# Tuning a minibinder against a Ferroglobus HEPN domain protein

The target was a HEPN domain protein from Ferroglobus.

Target sequence: MLAEEVERLRRRARSFLEAAEERLRAGSYDISCFLAEQAVQLYLKSVILEFSGEVPRTHSIRKLLSIMSNLLNVEFDFDRKELVFLEDAYIKARYLSSEYSEEDAKNAIATARRLMSVVDRARKEKS

Starting binder: SNVSEALAEWNRENARILSRLEARDRARRRKSGKGKGKGKDKDERAAERLRALQSIRALFLSDSQ

Here is the predicted structure of the unmutated complex.
């Protein structure tokens, strides 16, 4: 039951990343950045659920990484500016105040893909 | 359960964000008025964007529980 829920959340996170890539190709860069952020947020929540049995209510990627770092006893070395950029995509979507370039969307997706890959390796090594 | 409720709340909040974005896009289309003779491509892209937003919102809501 818990394992099925965790895997379902991971599949959904990957679907959000795929949708972010599709929106990049379609020229909807604001939606692309938002979905890249959502992919990361959901993926992190799925790993925290896997190792703690709980889903944090925070939307902060940096807080989610801090929680995960403690649960997995691993230090993550992600660029703070890249993390803030993703966090801002969620905030700007809430206030309908996003204006993003193609480069912004490409960078958001690249950050999301790398972050999810690093975390996926870490969770697999601890499981 | 607490897990199901937290995820459902997260899904509803994101669906609301997308709904607001859809509404803003529709309002901006009305305010921009009719385009020149070249508005056809912009209308098609706007329609595709709205369909995509609706599809993405459905992804959030399909996981209701």
């Amino acid at each position: 039951m818990l394992a099925e829920e965790v895997e379902r959340l991971r599949r959904r996170a990957r679907s959000f990343l795929e949708a972010a890539e599709e929106r990049l190709r379609a020229g909807s860069y604001d939606i692309s950045c938002f979905l890249a952020e959502q992919a990361v947020q959901l993926y992190l929540k799925s790993v925290i659920l896997e190792f703690s049995g709980e889903v944090p209510r925070t939307h902060s990627i940096r807080k989610l990484l801090s929680i995960m770092s403690n649960l997995l006893n691993v230090e993550f070395d992600f660029d703070r500016k890249e993390l803030v950029f993703l966090e801002d995509a969620y905030i700007k979507a809430r206030y309908l105040s996003s204006e993003y370039s193609e480069e912004d969307a490409k960078n958001a997706i690249a950050t999301a893909r790398r972050l999810m890959s690093v975390v996926d390796r870490a969770r697999k090594e601890k499981s | 359960s607490n897990v199901s409720e937290a995820l459902a709340e997260w899904n509803r909040e994101n669906a609301r964000i997308l709904s607001r974005l859809e509404a803003r896009d529709r309002a901006r289309r009305r305010k921009s008025g009719k385009g020149k003779g070249k508005g056809k491509d912009k209308d098609e892209r706007a329609a595709e964007r709205l369909r995509a937003l609706q599809s993405i919102r459905a992804l959030f809501l399909s996981d209701s529980q």

Every structure and every effect on binding described here was computed, not measured.

## R20I/A52W

R20I/A52W was predicted to bind far less well than the starting design, which served as the first lead. In binder helix 1, Arg20 had rested against target Leu96, whereas the shorter Ile20 only grazed target Ala93. In helix 2, Trp52 kept alanine's contact with target Arg23, reached Ile31 and hydrogen-bonded to Glu22. Meanwhile, binder Arg24 lost its hydrogen bond to the backbone of target Leu96, and binder Leu21 moved from that residue onto Ile31, Phe34 and Ala93. Losing this hold on the Leu96 loop may have outweighed the tryptophan's gains.

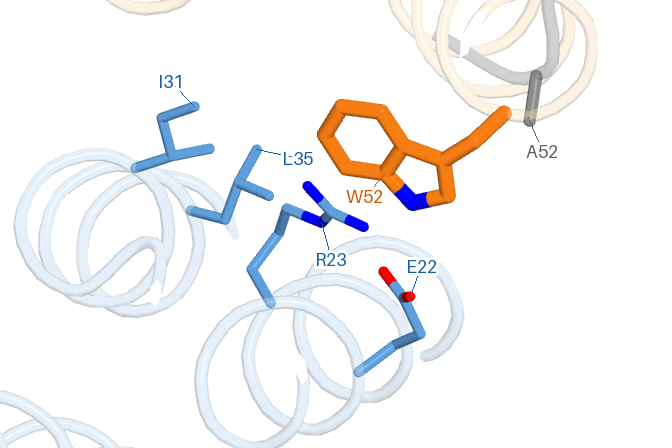
A52W near target Glu22, Arg23 and Ile31, with the old binder laid onto the new pose, the old side chain gray, the new one orange and target residues blue. The close-ups each come from a single predicted structure, whose polar contacts are dashed; the description keeps to bonds found in a majority of the models.

## N14T/F60Y

On this prediction, N14T/F60Y weakened binding. Thr14 preserved asparagine's hydrogen bond to target Gln38 and added packing against Phe34. In binder helix 2, Phe60 had touched target Phe16, Phe34 and Gln38, but Tyr60 kept only Phe16, perhaps because its hydroxyl was awkward in this largely nonpolar patch. Two salt bridges also disappeared: binder Glu48 to target Arg23, and binder Arg49 to target Asp30.

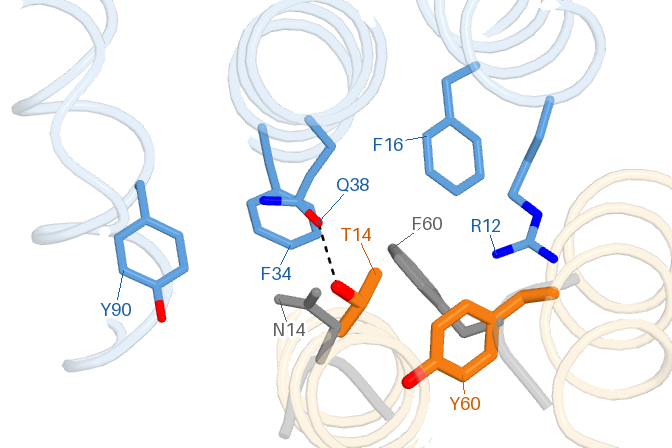
F60Y and N14T with target Phe16, Phe34 and Gln38.

## E13W/N14T/I17Y/D63Y

For the binder carrying E13W/N14T/I17Y/D63Y, the modelled association was disfavored relative to the current lead. Trp13 lay against target Phe34, Tyr90 and Arg94, giving up glutamate's hydrogen bond to Tyr90 and salt bridge to Arg94. Tyr17 reached target Leu96 but left Tyr90 and Arg94, which isoleucine had covered, and Thr14 made little contact. In the binder's tail, Tyr63 traded a salt bridge with target Arg12 for packing and hydrogen bonds. The added rings apparently did not repay what was lost, though no single swap could be blamed.

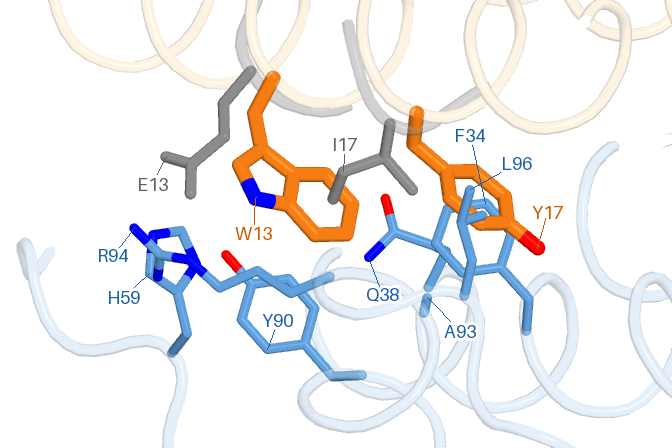
I17Y and E13W among target Phe34, Tyr90, Arg94 and Leu96.

## V3L/L21N/I56V/S62L

The V3L/L21N/I56V/S62L mutant was expected to bind much less tightly than the current lead. It could not be placed reliably on the target, so its contacts were unknown. Previously, binder Val3 had sat against target Leu49 and Val55, Leu21 against Leu96, and Ile56 against Leu35, while Ser62 only skimmed Arg12. Altering three hydrophobic contacts at once, one of them to a polar residue, was a plausible cause.

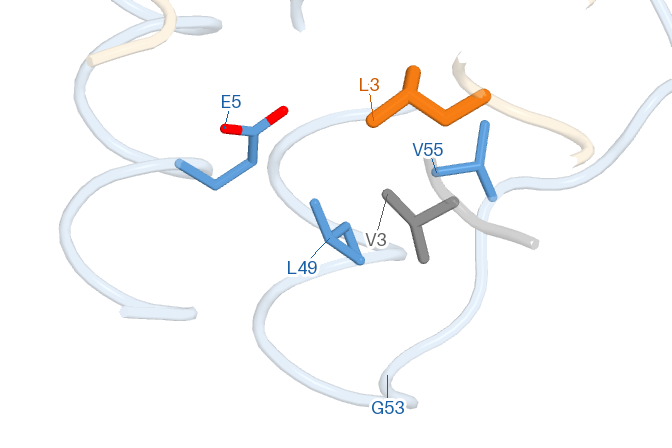
V3L near target Leu49 and Val55, with the mutant laid onto the earlier design's pose.

## W10D

The calculation placed W10D above the current lead. Trp10, in binder helix 1, had packed against target Phe16, Gln38 and Leu42 and hydrogen-bonded to Gln41. The much smaller Asp10 instead formed a salt bridge with target Lys45 and a hydrogen bond to His59. This lone swap suggested that a well-placed charge was worth more here than a large ring. W10D was carried forward.

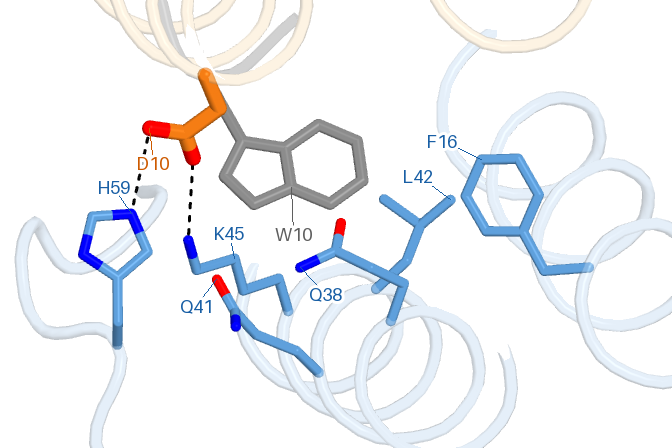
W10D with target Phe16, Gln38, Lys45 and His59.

## V3L/D10N/E48Y/I56V

V3L/D10N/E48Y/I56V made predicted binding far weaker. Asn10 resembles aspartate in shape but has no charge, and it was left only brushing target Lys45 and His59. Tyr48 exchanged the salt bridge to target Arg23 for a hydrogen bond to Glu22 and contact with Ala26. Val56 kept target Leu35 but lost Arg23, while Leu3 added Glu5 to valine's contacts. The binder shifted, and its Arg49 parted from target Asp30. The loss of these salt bridges probably mattered more than the new packing.

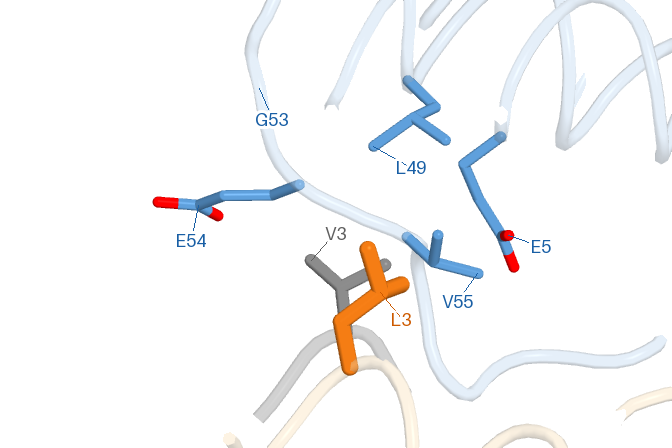
V3L beside target Glu5, Leu49 and Val55.

## S4R/A6I

With S4R/A6I, the computed association was favored over the current lead. Neither position, near the start of binder helix 1, had a steady contact in that lead. Ile6 now packed against Val55 and Arg57 in a target loop, as suits a larger, branched hydrophobic side chain. Arg4 came close to target Arg8, a potentially repulsive pairing. Isoleucine was thus the likelier contributor, although neither swap was tested alone. Both were kept.

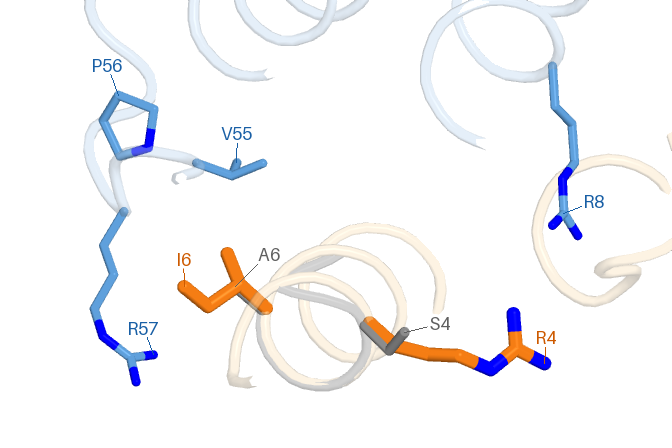
A6I and S4R near target Arg8, Val55 and Arg57.

## V3M/R4M/L18N/S62T

The V3M/R4M/L18N/S62T mutant was predicted to bind far less tightly than the current lead, and no trustworthy complex emerged. The swaps removed the like charge near target Arg8 and altered a marginal contact with Arg12. They also replaced binder Val3, which had nestled against target Leu49, Glu54 and Val55, and Leu18, which had touched target Phe34. A polar amide in place of that leucine could have been costly, but this remained conjecture.

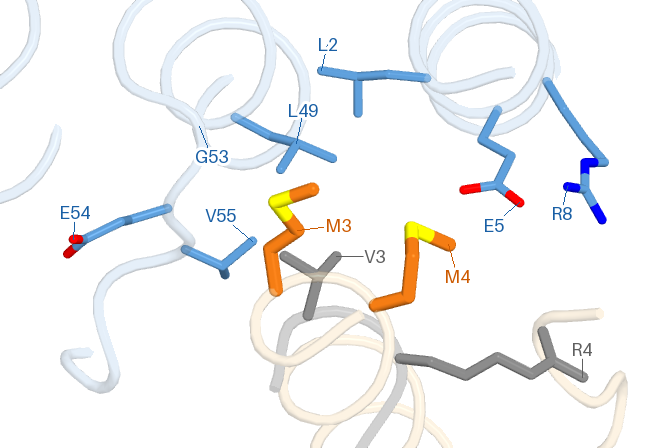
V3M and R4M near target Arg8, Leu49 and Val55.

## R29K/A52T

R29K/A52T fell below the current lead in the calculation. Binder position 29 had no stable contact as either arginine or lysine, and Thr52 touched target Arg23 just as alanine had. The contacts did not explain the result. Threonine's branched side chain generally suits helices less well than alanine does, which might have played a part.

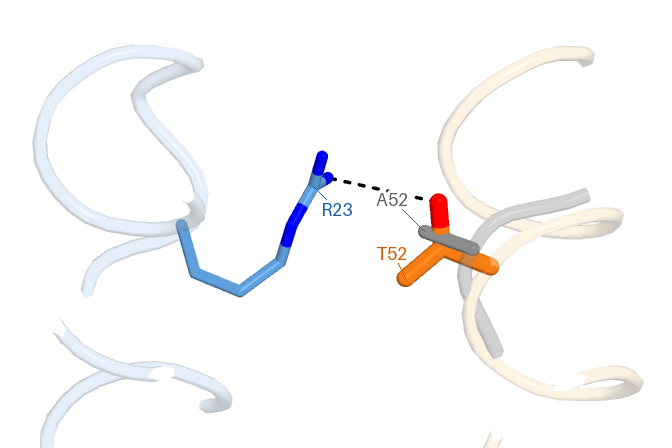
A52T beside target Arg23.

## E48D

On this prediction, E48D left binding about the same. Despite being one carbon shorter, Asp48 retained the salt bridge to target Arg23, although binder Ile56 lost touch with that arginine. Charge seemed to matter more than exact length at this position. The current lead kept Glu48.

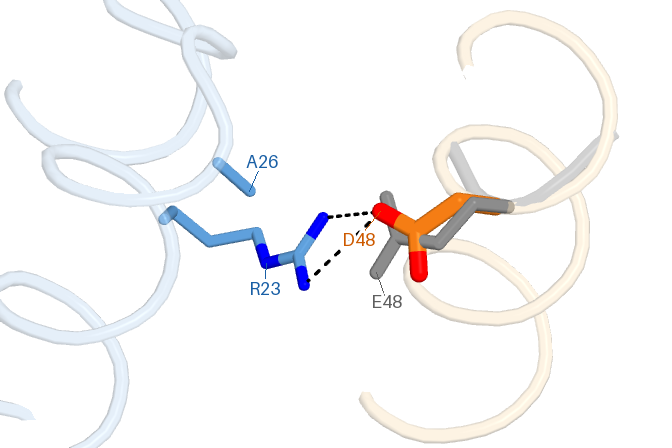
E48D with target Arg23 and Ala26.

## A52T/F60W

For A52T/F60W, the modelled association was less favorable than for the current lead. Thr52 moved from target Arg23 to Ala19 and Glu22, hydrogen-bonding to the latter. Trp60 touched the same target rings as phenylalanine had, Phe16 and Phe34, so its bulk brought no new partner. Binder Glu48 and Arg49 both lost their salt bridges, suggesting that helix 2 had become less well seated.

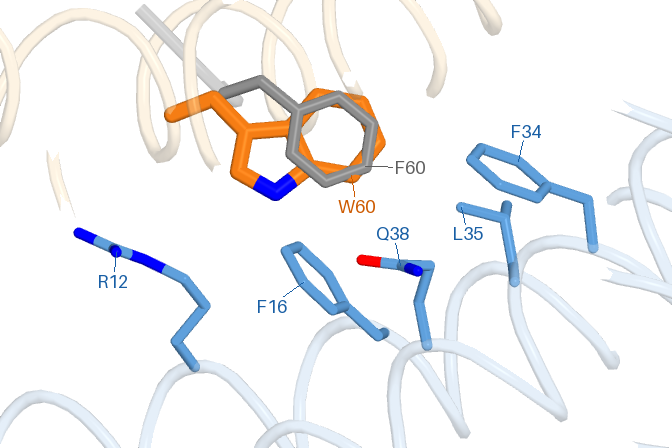
F60W with target Phe16 and Phe34.

## L53H/F60W

The L53H/F60W mutant was expected to bind less tightly than the current lead. This time Trp60 added target Leu35 and Gln38 to its neighbors, with a hydrogen bond to Gln38. However, the more polar His53 did not maintain leucine's contact with target Ile31. Binder Ile6 also left target Val55, Leu18 left Phe34, and Glu48 lost its salt bridge. The local gain appeared too small to offset losses on both helices.

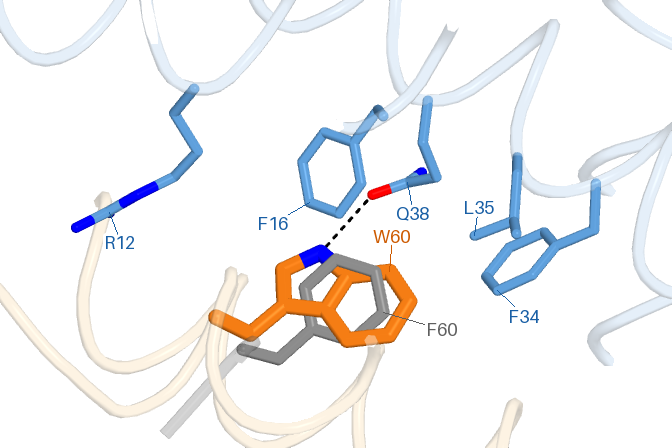
F60W among target Phe16, Phe34, Leu35 and Gln38.

## E5R/E13K/N14A/S32A

The calculation put E5R/E13K/N14A/S32A ahead of the current lead. Lys13 gave up glutamate's salt bridge to target Arg94, and Ala14 gave up asparagine's hydrogen bond to Gln38 and most of its contact with Phe34. Arg5 approached the like-charged target Arg57, while position 32 stayed out of contact. Elsewhere, binder Ile17 gained target Tyr90, and binder Phe60 made a backbone hydrogen bond with target Arg12.

The direct contacts offered little explanation. The two alanines may have steadied helix 1, or the smaller residue at 14 may have let its neighbors settle. All four swaps were carried forward.

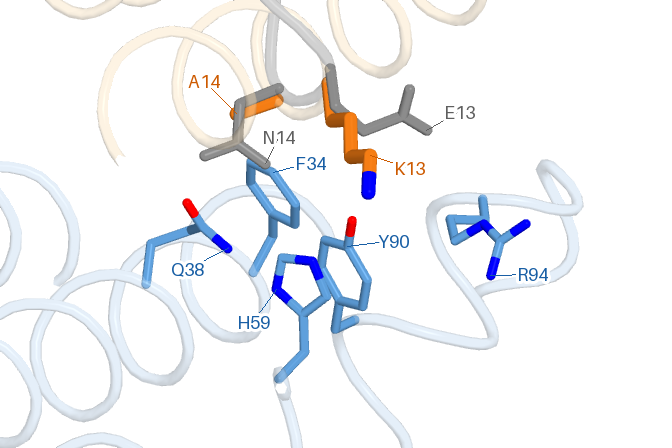
N14A and E13K near target Phe34, Gln38, Tyr90 and Arg94.

## R49N

R49N weakened predicted binding. Arg49, in binder helix 2, had done two jobs: its charged tip paired with target Asp30, and it packed against Ile31. Short, neutral Asn49 did neither and hydrogen-bonded to target Arg23, which lost its salt bridge to binder Glu48. As a single swap, this was good evidence that a long, positive side chain suited the position.

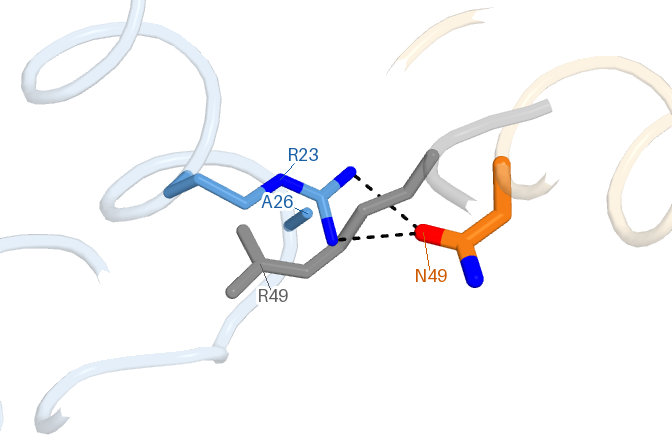
R49N near target Arg23 and Ala26, with the old binder laid onto the new pose.

## A52T/F60W on the updated lead

In this background, A52T/F60W was strongly disfavored in the prediction. Phe60 had by now been touching target Phe16, Phe34, Leu35 and Gln38, with a backbone hydrogen bond to Arg12; Trp60 kept only Phe16. Thr52 moved from target Arg23 to Glu22, and the salt bridges of binder Glu48 and Arg49 broke again. The penalty may have been larger than before because phenylalanine had more contacts to lose.

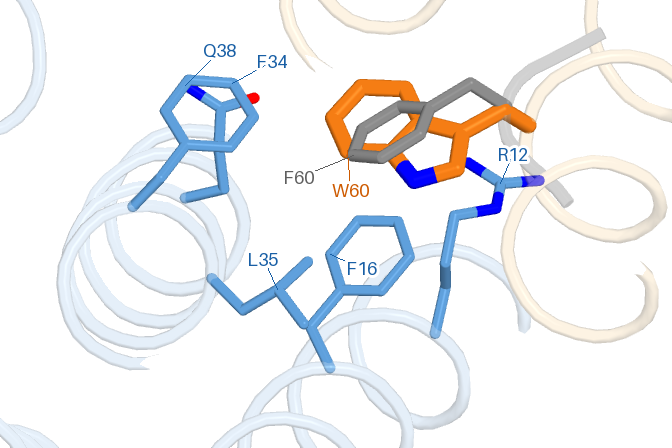
F60W near target Arg12, Phe16, Phe34 and Leu35.

## I6E/L18A/L21I/E48S

The I6E/L18A/L21I/E48S mutant was expected to bind much less tightly than the current lead. Glu6 replaced packing against target Val55 and Arg57 with a salt bridge to Arg57. Ala18 still touched target Phe34, but Ile21 left Leu96 for Asp30, Ile31, Phe34 and Ala93. Ser48 held no steady contact, and target Arg23 and Asp30 paired with binder Glu22 and Arg24 instead of Glu48 and Arg49. Helix 1 seemed to have taken over partners from helix 2, in a poorer arrangement.

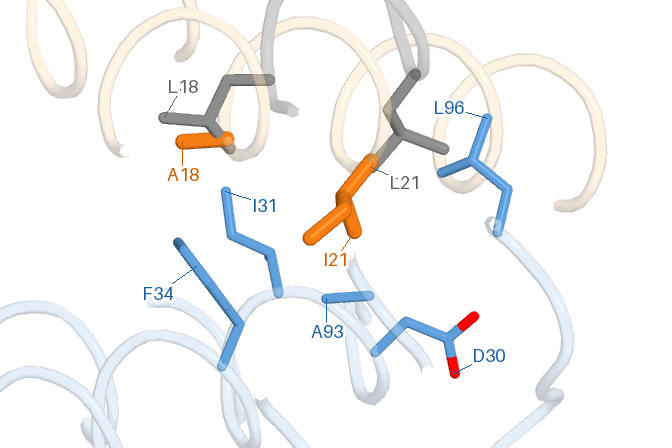
L21I and L18A with target Ile31, Phe34, Ala93 and Leu96.

## What the target wants from a binder

The best design combined S4R/E5R/A6I/W10D/E13K/N14A/S32A. It had a confidently modelled interface and was predicted to bind far better than the start.

Final binder: SNVRRILAEDNRKAARILSRLEARDRARRRKAGKGKGKGKDKDERAAERLRALQSIRALFLSDSQ

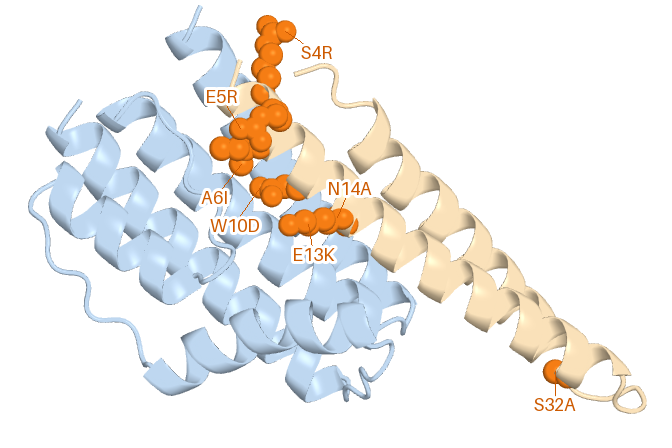
The final complex, with the target pale blue, the binder pale orange and side chains that differ from the start as orange spheres.

Along binder helix 1, the predictions favored aliphatic residues at 3, 6 and 7 around target Val55, and aspartate at 10 facing target Lys45. Further along, binder Ile17 and Leu18 covered target Phe34, while Arg20, Leu21 and Arg24 held the target's Leu96 loop.

On helix 2, they favored an acid at 48 for target Arg23 and arginine at 49 for target Asp30. Small Ala52, hydrophobic Leu53 and Ile56, and Phe60 lined the target surface from Arg23 and Ile31 to Leu35 and Phe16. In the tail, binder Asp63 paired with target Arg8 and Arg12. Only the preferences at 10, 48 and 49 rested on single swaps; the rest were inferred from combinations and contacts.

The predictions argued against larger rings at 60, anything bulkier than alanine at 52, polar replacements for hydrophobic contacts, and removing the charges at 10, 48 or 49. Extra contacts alone were a poor guide: whenever binder residue 21 settled onto target Ile31 and Phe34, predicted binding fell, usually with the loss of a salt bridge from helix 2.